A phenylalanine on a short helix, set between valines and a cluster of histidines, marks this site on the glucose-specific EIIA component of the bacterial PTS system. The binder is a 125-residue nanobody. All structures and outcomes here come from computation, and no affinity has been measured.

Target sequence: MSETLILKAPVSGVVYPLERVPDPVFAQKLVGDGLSVDPTDSCLRAPCAGEVIHVHPASHALTLRTAEGVEVLMHIGIDTVSMKGAGFTPRVKAGDRVETGAPLIDFDLDAVATQAKSLLTQIIITSL

Starting nanobody: DVQLVESGGGSVQAGGSLRLSCAASGKSLSLYSIGWFRQAPGKEREGVAAGVVSPGLTYYADSVKGRFTVSLDNAENTVYLQMNSLKPEDTALYYCAAKPPRRFWTLSPEEYDYWGQGTQVTVSS

A model of the two together, with the target as the first chain:
């Protein structure tokens, strides 16, 4: 029981294996293992309770740390850093504590679909 | 396995900008965690920026956040540190470093495997 972390889907959509992501850092699992989602909604939500430890300045990526010390990276889309924050609105900042389902980042799904390489959004457990 | 060479250091007036380069040979930097560190005389080496640059997973020390930016030129296998709004407190010898991309946000120099020789940045009032 204490060795199991249950994650709620942080965004609605169709699940894809991480290997299908068009970025070798994610596809080769270099930063950790997980999955990707082709999103159908526009709000990234906390998959579990924890502390926000990083929000990228471009607001396309966020890392949450659980009480057990597990770090969950969520990365919206591919090449979305190049949008320089356009279309992303963070709802939290580093240091915030969140519960499962709390809104983390609002994103403009249409803008990401038209400007980014992919909408595929990664949910990754980084190595301990 | 990978050799790192910094360049682009120099002297600049406060408020100015410099861009440091970290060119690599041997391995593609896009698949490494890259760190930028600095060491002022009489101080310990401190982390300035870290991350896996290709997917845009970059993190900064509070003292430089908003002023410094890391970028990658994959074709040139070179990582850059753009330093804007420079202050005299930024005067230091600057190093780039690389590691496998675990704990890619870490600013702890002990976790980095490969290091450049350093490039001096001097910011005058």
């Amino acid at each position: 029981m204490s060795e199991t972390l249950i994650l709620k889907a942080p965004v609605s959509g169709v699940v894809y294996p991480l290997e299908r992501v068009p970025d070798p850092v994610f596809a080769q699992k270099l930063v950790g293992d997980g999955l990707s989602v082709d999103p159908t909604d526009s709000c990234l939500r906390a998959p579990c309770a924890g502390e926000v430890i990083h929000v990228h300045p471009a607001s396309h990526a966020l890392t949450l740390r659980t009480a057990e010390g597990v770090e969950v990276l969520m990365h919206i889309g591919i090449d979305t850093v190049s949008m320089k924050g356009a279309g992303f609105t963070p709802r939290v900042k580093a240091g915030d504590r969140v519960e499962t389902g709390a809104p983390l980042i609002d994103f403009d799904l249409d803008a990401v679909a038209t400007q980014a390489k992919s909408l595929l959004t990664q949910i990754i457990i980084t190595s301990l | 396995d990978v050799q790192l060479v910094e360049s682009g250091g120099g002297s600049v007036q406060a408020g100015g900008s410099l861009r440091l380069s970290c060119a690599a040979s041997g391995k593609s930097l896009s698949l490494y965690s890259i760190g930028w560190f600095r060491q002022a005389p009489g101080k310990e080496r401190e982390g300035v920026a870290a991350g896996v640059v290709s997917p845009g997973l970059t993190y900064y020390a509070d003292s430089v956040k908003g002023r410094f930016t890391v970028s990658l030129d994959n074709a040139e296998n070179t990582v850059y540190l753009q330093m804007n709004s420079l202050k005299p407190e930024d005067t230091a010898l600057y190093y780039c470093a690389a590691k496998p991309p675990r704990r890619f946000w870490t600013l702890s120099p002990e976790e980095y495997d490969y290091w450049g020789q350093g490039t001096q940045v001097t910011v005058s009032s």

Numbering runs sequentially along each chain rather than following an antibody scheme. Every mutation is in the nanobody and is made on the working design, the best so far.

## Design 1

With Val52 to Leu, Ser54 to Asp and Pro101 to Ser in place, the target is predicted to be engaged worse than by the starting design. Originally, CDR2's Val52 rests against target Val25, and CDR3's Pro101 against target Leu30. The variant has no reliable pose, so explanations are inferences: Asp54 may be repelled by nearby target Asp23.

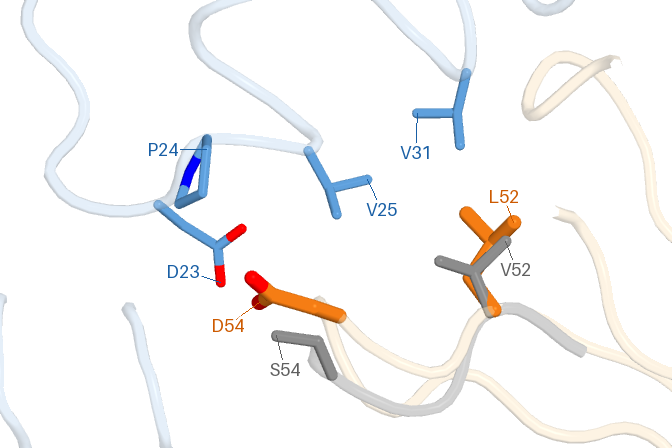
Ser54 to Asp and Val52 to Leu near target Asp23 and Val25, with old side chains gray, new ones orange and target residues blue. Each close-up shows one of several predicted models, with close polar atoms joined by dashes; the text follows the consensus of the predictions, so the two can differ.

## Design 2

Once Leu57 becomes His, Thr58 Ser and Tyr59 Leu, the binder is expected to grip more loosely than the working design. Leu57 of CDR2 lies against target Phe26, Leu73 and His75, a patch that may suit polar histidine poorly. The new contacts are uncertain.

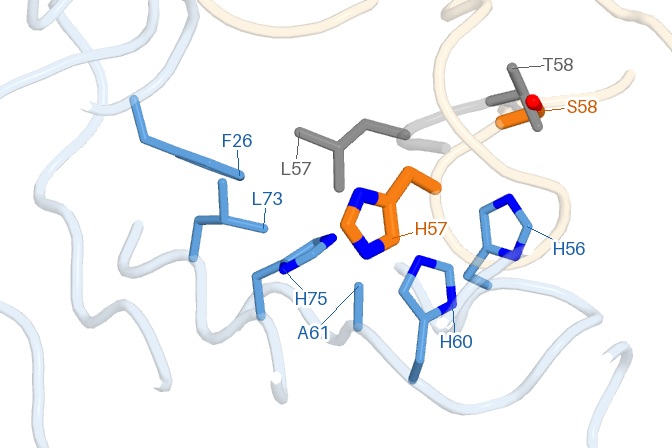
Leu57 to His and Thr58 to Ser near target Phe26, His56 and Leu73.

## Design 3

The complex carrying Tyr59 to Asn, Pro101 to Val and Arg103 to Thr is predicted to bind less tightly. Arg103 has no steady partner to lose, but Tyr59 leans on target His54. No clear pose emerges, perhaps because that ring or the proline's rigidity is missed.

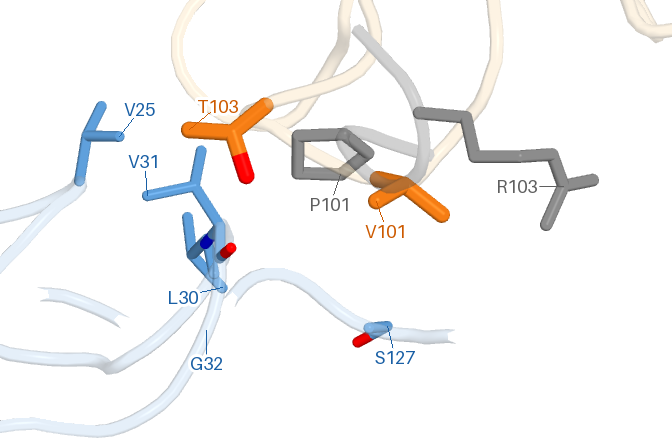
Arg103 to Thr and Pro101 to Val near target Leu30 and Val31.

## Design 4

Predicted affinity after Leu57 to Asn, Tyr59 to Lys and Arg103 to Pro stands below the working design's. Polar groups replace a hydrophobic contact and an aromatic one, while proline constrains CDR3. Any of these could explain the unresolved pose.

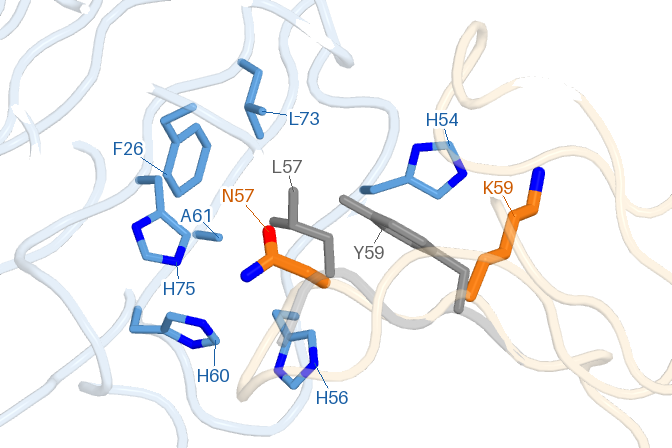
Leu57 to Asn and Tyr59 to Lys near target Phe26, His54 and Leu73.

## Design 5

The computed binding call for Ser30 to Pro, Thr58 to Ile and Phe104 to Tyr is a loss. Ser30 of CDR1 only grazes target Val25, Thr58 hydrogen-bonds to target His56, and Phe104 meets target Val31 and Leu73. Without a dependable pose, the cause stays open.

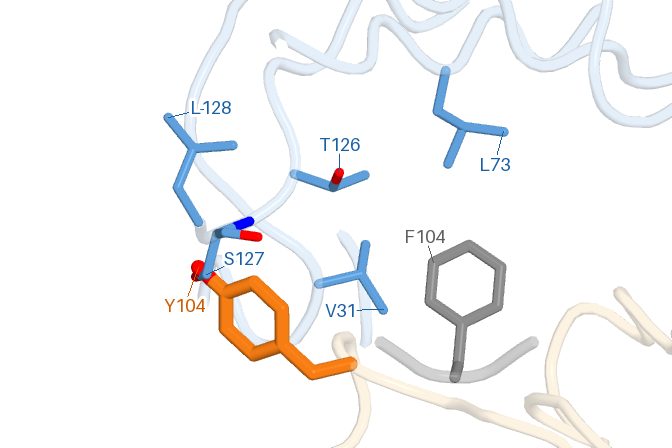
Phe104 to Tyr near target Val31, Leu73 and Thr126.

## Design 6

With Ser54 to Val and Gly56 to Tyr, modelled engagement is worse. Gly56 hydrogen-bonds through its backbone to target His56. The variant's placement is uncertain, but a large ring may crowd this turn of CDR2.

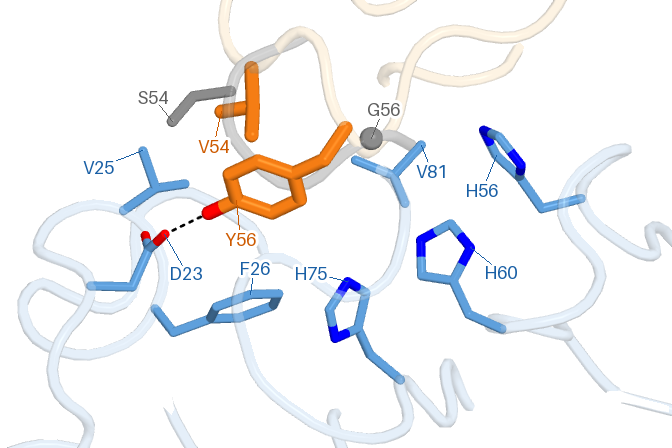
Gly56 to Tyr and Ser54 to Val near target Asp23, Phe26 and His56.

## Design 7

Once Tyr59 becomes Lys, Pro101 Leu and Phe104 Gly, the expected grip loosens. No convincing pose remains, plausibly because the rings covering target His54, Val31 and Leu73 are gone.

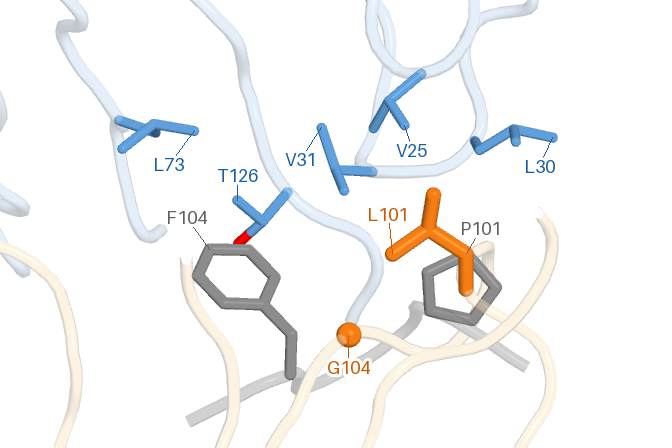
Pro101 to Leu and Phe104 to Gly near target Leu30, Val31 and Leu73.

## Design 8

The variant with Ser54 to Ile, Leu57 to Ile and Tyr59 to His is predicted to bind less tightly. Isoleucine stays hydrophobic but branches nearer the backbone than leucine, and may fit target Phe26 and Leu73 differently. The pose is too doubtful to tell.

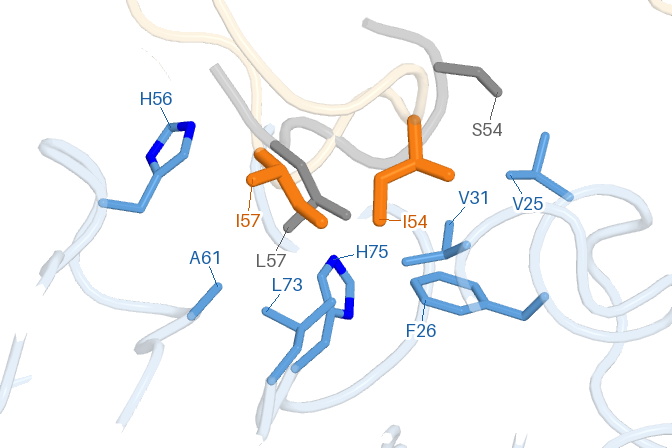
Leu57 to Ile and Ser54 to Ile near target Val25, Phe26 and Leu73.

## Design 9

Computed affinity after Val52 to Phe, Ser54 to Leu and Gly56 to Met falls below the working design's. Each mutation enlarges CDR2 where it approaches target Val25 or His56, so crowding may explain why no trustworthy pose appears.

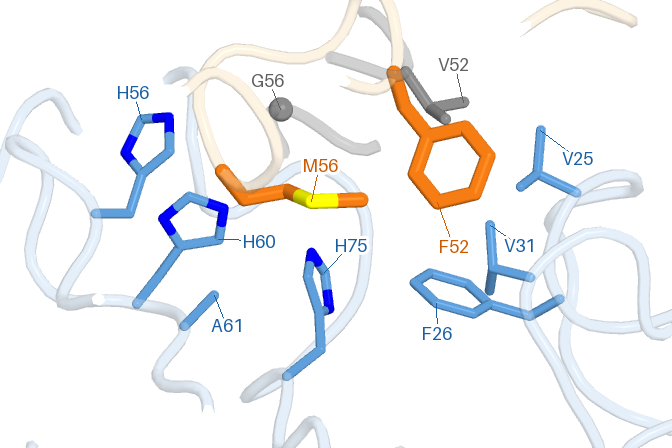
Gly56 to Met and Val52 to Phe near target Val25, Phe26 and His56.

## Design 10

The call for Gly56 to Asn, Leu57 to Met and Thr58 to Ile is a predicted loss. This stretch hydrogen-bonds to target His56 on both sides of Leu57. The new arrangement is unclear, though replacing glycine may disturb the backbone shape those bonds need.

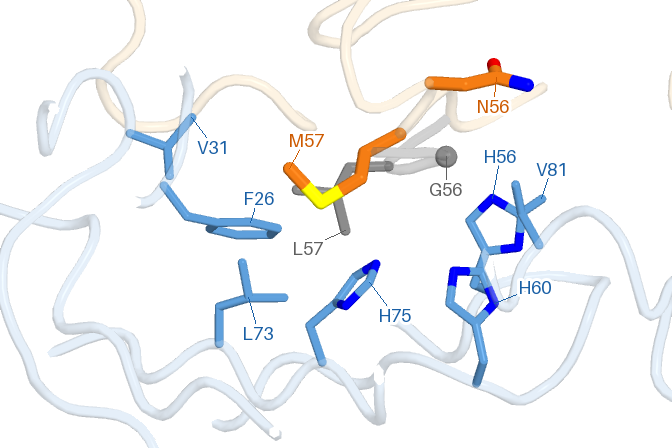
Leu57 to Met and Gly56 to Asn near target His56, Leu73 and His75.

## Design 11

With Leu31 to Trp, Pro55 to Phe and Trp105 to Phe, the target is predicted to be engaged less well. Leu31 touches target Leu30, Pro55 nestles against target Val25 and Phe26, and Trp105 meets target His54 and Glu71. The pose becomes unreliable, possibly because the rings at 31 and 55 are too large.

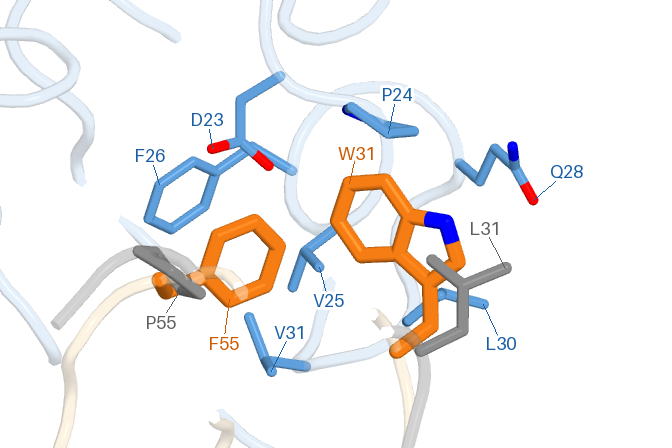
Pro55 to Phe and Leu31 to Trp near target Val25, Phe26 and Leu30.

## Design 12

Once Tyr59 becomes Ser, Pro101 Ala and Trp105 Asn, the modelled grip weakens. Stripping the aromatic neighbors from target His54 while trimming the contact with target Leu30 may be too much together. No firm pose is found, and the starting sequence remains the working design.

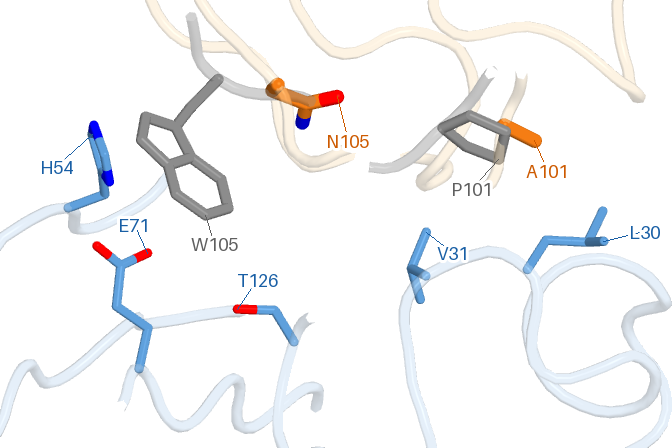
Trp105 to Asn and Pro101 to Ala near target Leu30, His54 and Glu71.

## Design 13

The complex carrying Thr58 to Val, Phe104 to Tyr and Asp113 to Leu is predicted to bind more tightly, and all three mutations are carried forward. Val58 gives up threonine's side-chain hydrogen bond to target His56 but keeps the backbone one. Tyr104 retains target Val31 and leaves Leu73, while CDR3 position 113 makes no steady contact before or after. Elsewhere, Val52 gains target Val31 and Trp105 loses target Glu71.

These contacts do not clearly explain the gain. Tyr104 also appears in Design 5, so its companions evidently matter.

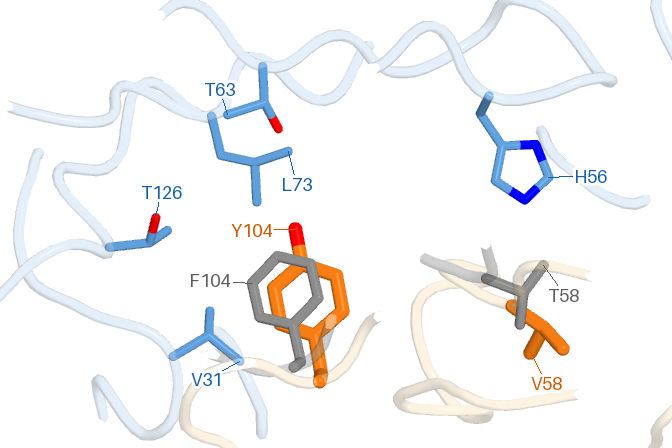
Phe104 to Tyr and Thr58 to Val near target Val31, His56 and Leu73.

## Design 14

Predicted affinity after Ser30 to Thr, Ser54 to Arg and Pro55 to Tyr stands far below the new working design's. There, Ser54 hydrogen-bonds to target Asp23, and the Pro55 backbone to target His75. Arginine could pair with aspartate, but no credible pose results. As in Design 11, a ring at 55 may not fit.

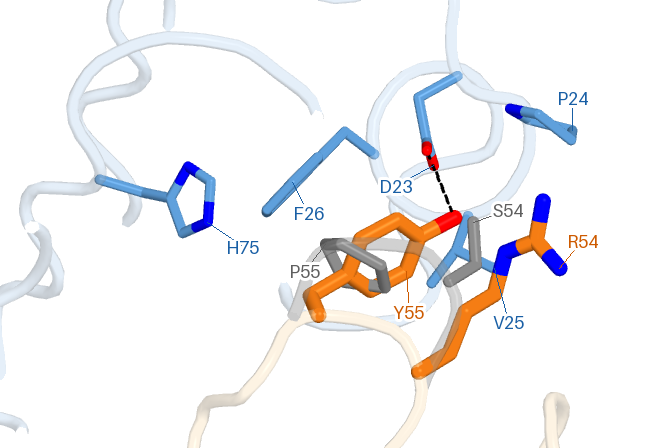
Pro55 to Tyr and Ser54 to Arg near target Asp23, Phe26 and His75.

## Design 15

The computed call for Pro55 to Val and Trp105 to Asn is a gain, and both join the working design. Compact Val55 leaves target Asp23 but still packs against Val25 and Phe26, and its backbone now bonds to target His60 as well as His75. Val58 adds a backbone bond to target His54.

These bonds may outweigh the packing lost: Asn105 has no steady partner, Val52 leaves target Val31, and Leu57 leaves target Phe26 and His75. Neither mutation is tested alone.

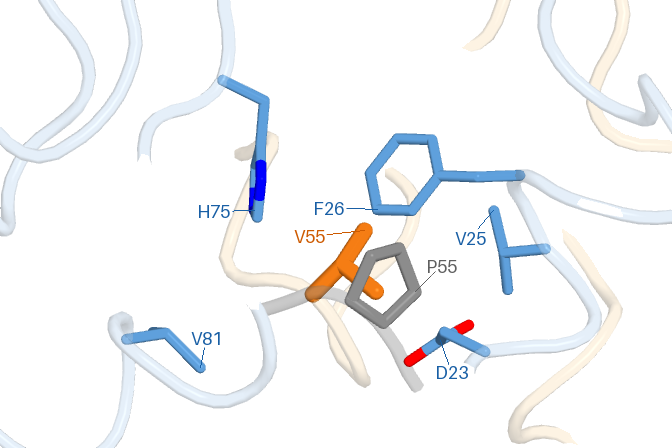
Pro55 to Val near target Val25, Phe26 and His75.

## Design 16

With Ser33 to Ala, Tyr59 to Phe and Arg103 to Gly, predicted engagement is better, and all three are kept. Phe59 still lies against target His54, suggesting that the hydroxyl is dispensable. Positions 33 in CDR1 and 103 in CDR3 make no steady contact before or after.

However, Arg102 now hydrogen-bonds to the target backbone at Lys29 and pairs backbone to backbone with target Leu30. A flexible neighboring glycine may permit this, though its effect is not isolated.

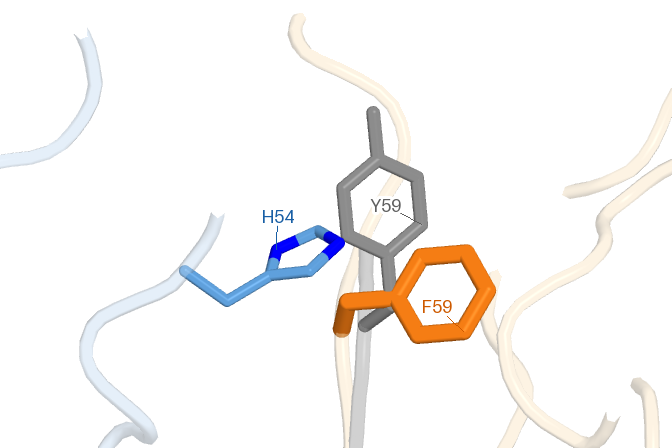
Tyr59 to Phe beside target His54.

## Design 17

Once Pro101 becomes Lys and Tyr104 Glu, the binder is expected to grip far more loosely than the working design. Pro101 covers target Leu30, and Tyr104 covers target Val31 and Thr126. Charges probably suit this largely nonpolar surface poorly, and no settled pose is found.

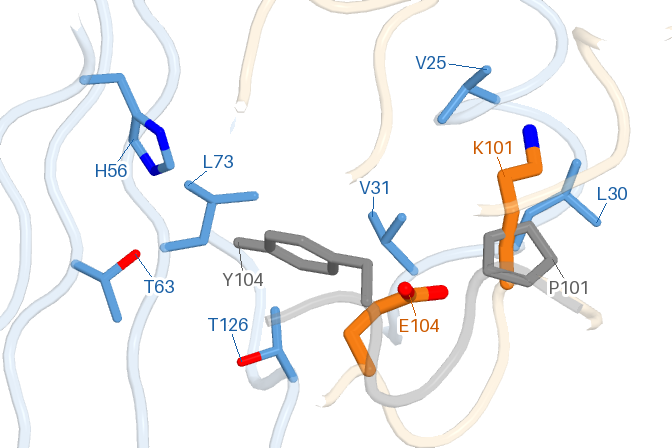
Pro101 to Lys and Tyr104 to Glu near target Leu30, Val31 and Thr126.

## Design 18

The variant with Leu31 to Ala and Val52 to Ala is predicted to bind far less tightly. Leu31 reaches target Pro24 and Leu30, and Val52 reaches target Val25. Alanine is probably too short to span these gaps, and the pose becomes uncertain.

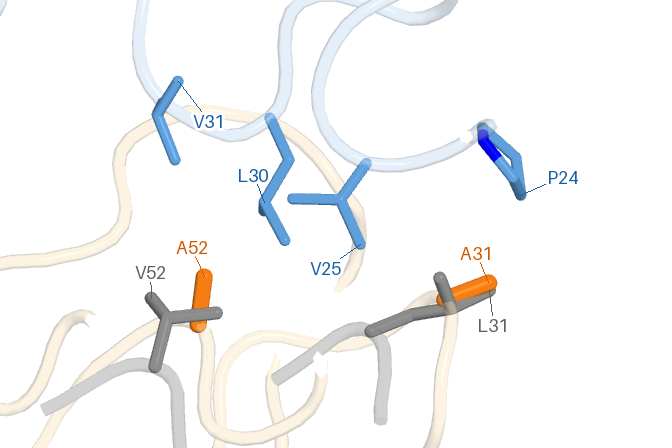
Leu31 to Ala and Val52 to Ala near target Pro24, Val25 and Leu30.

## What the target wants

Design 16 is the best overall, predicted to bind far better than the start, with a confidently modelled interface.

Final nanobody: DVQLVESGGGSVQAGGSLRLSCAASGKSLSLYAIGWFRQAPGKEREGVAAGVVSVGLVFYADSVKGRFTVSLDNAENTVYLQMNSLKPEDTALYYCAAKPPRGYNTLSPEEYLYWGQGTQVTVSS

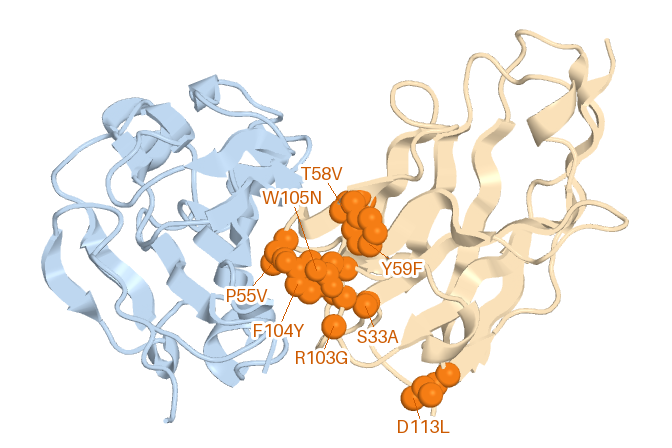
The final complex, with the target pale blue, the binder pale orange and side chains that differ from the start as orange spheres.

The predictions favor modest hydrophobic side chains on the target's Pro24, Val25, Phe26 and Leu30, supplied by binder Leu31, Val52, Val55 and Pro101. Binder Leu57 packs against target His56 and Leu73, while the CDR2 backbone at 55 and 58 hydrogen-bonds to target His60, His75 and His56.

Aromatic rings are favored at binder 59, against target His54, and 104, against target Val31 and Thr126. Framework Tyr60 adds packing on target Pro57. Polar contacts come from binder Arg102, to the target backbone at Lys29 and Leu30, and from Asn105, which in the final model reaches target Glu71.

Because mutations arrive in groups, the cautions are provisional. The predictions argue against replacing binder Ser54, Gly56, Leu57 or Pro101, putting large rings at 55, introducing charges at 101 and 104, or shortening 31 and 52 together.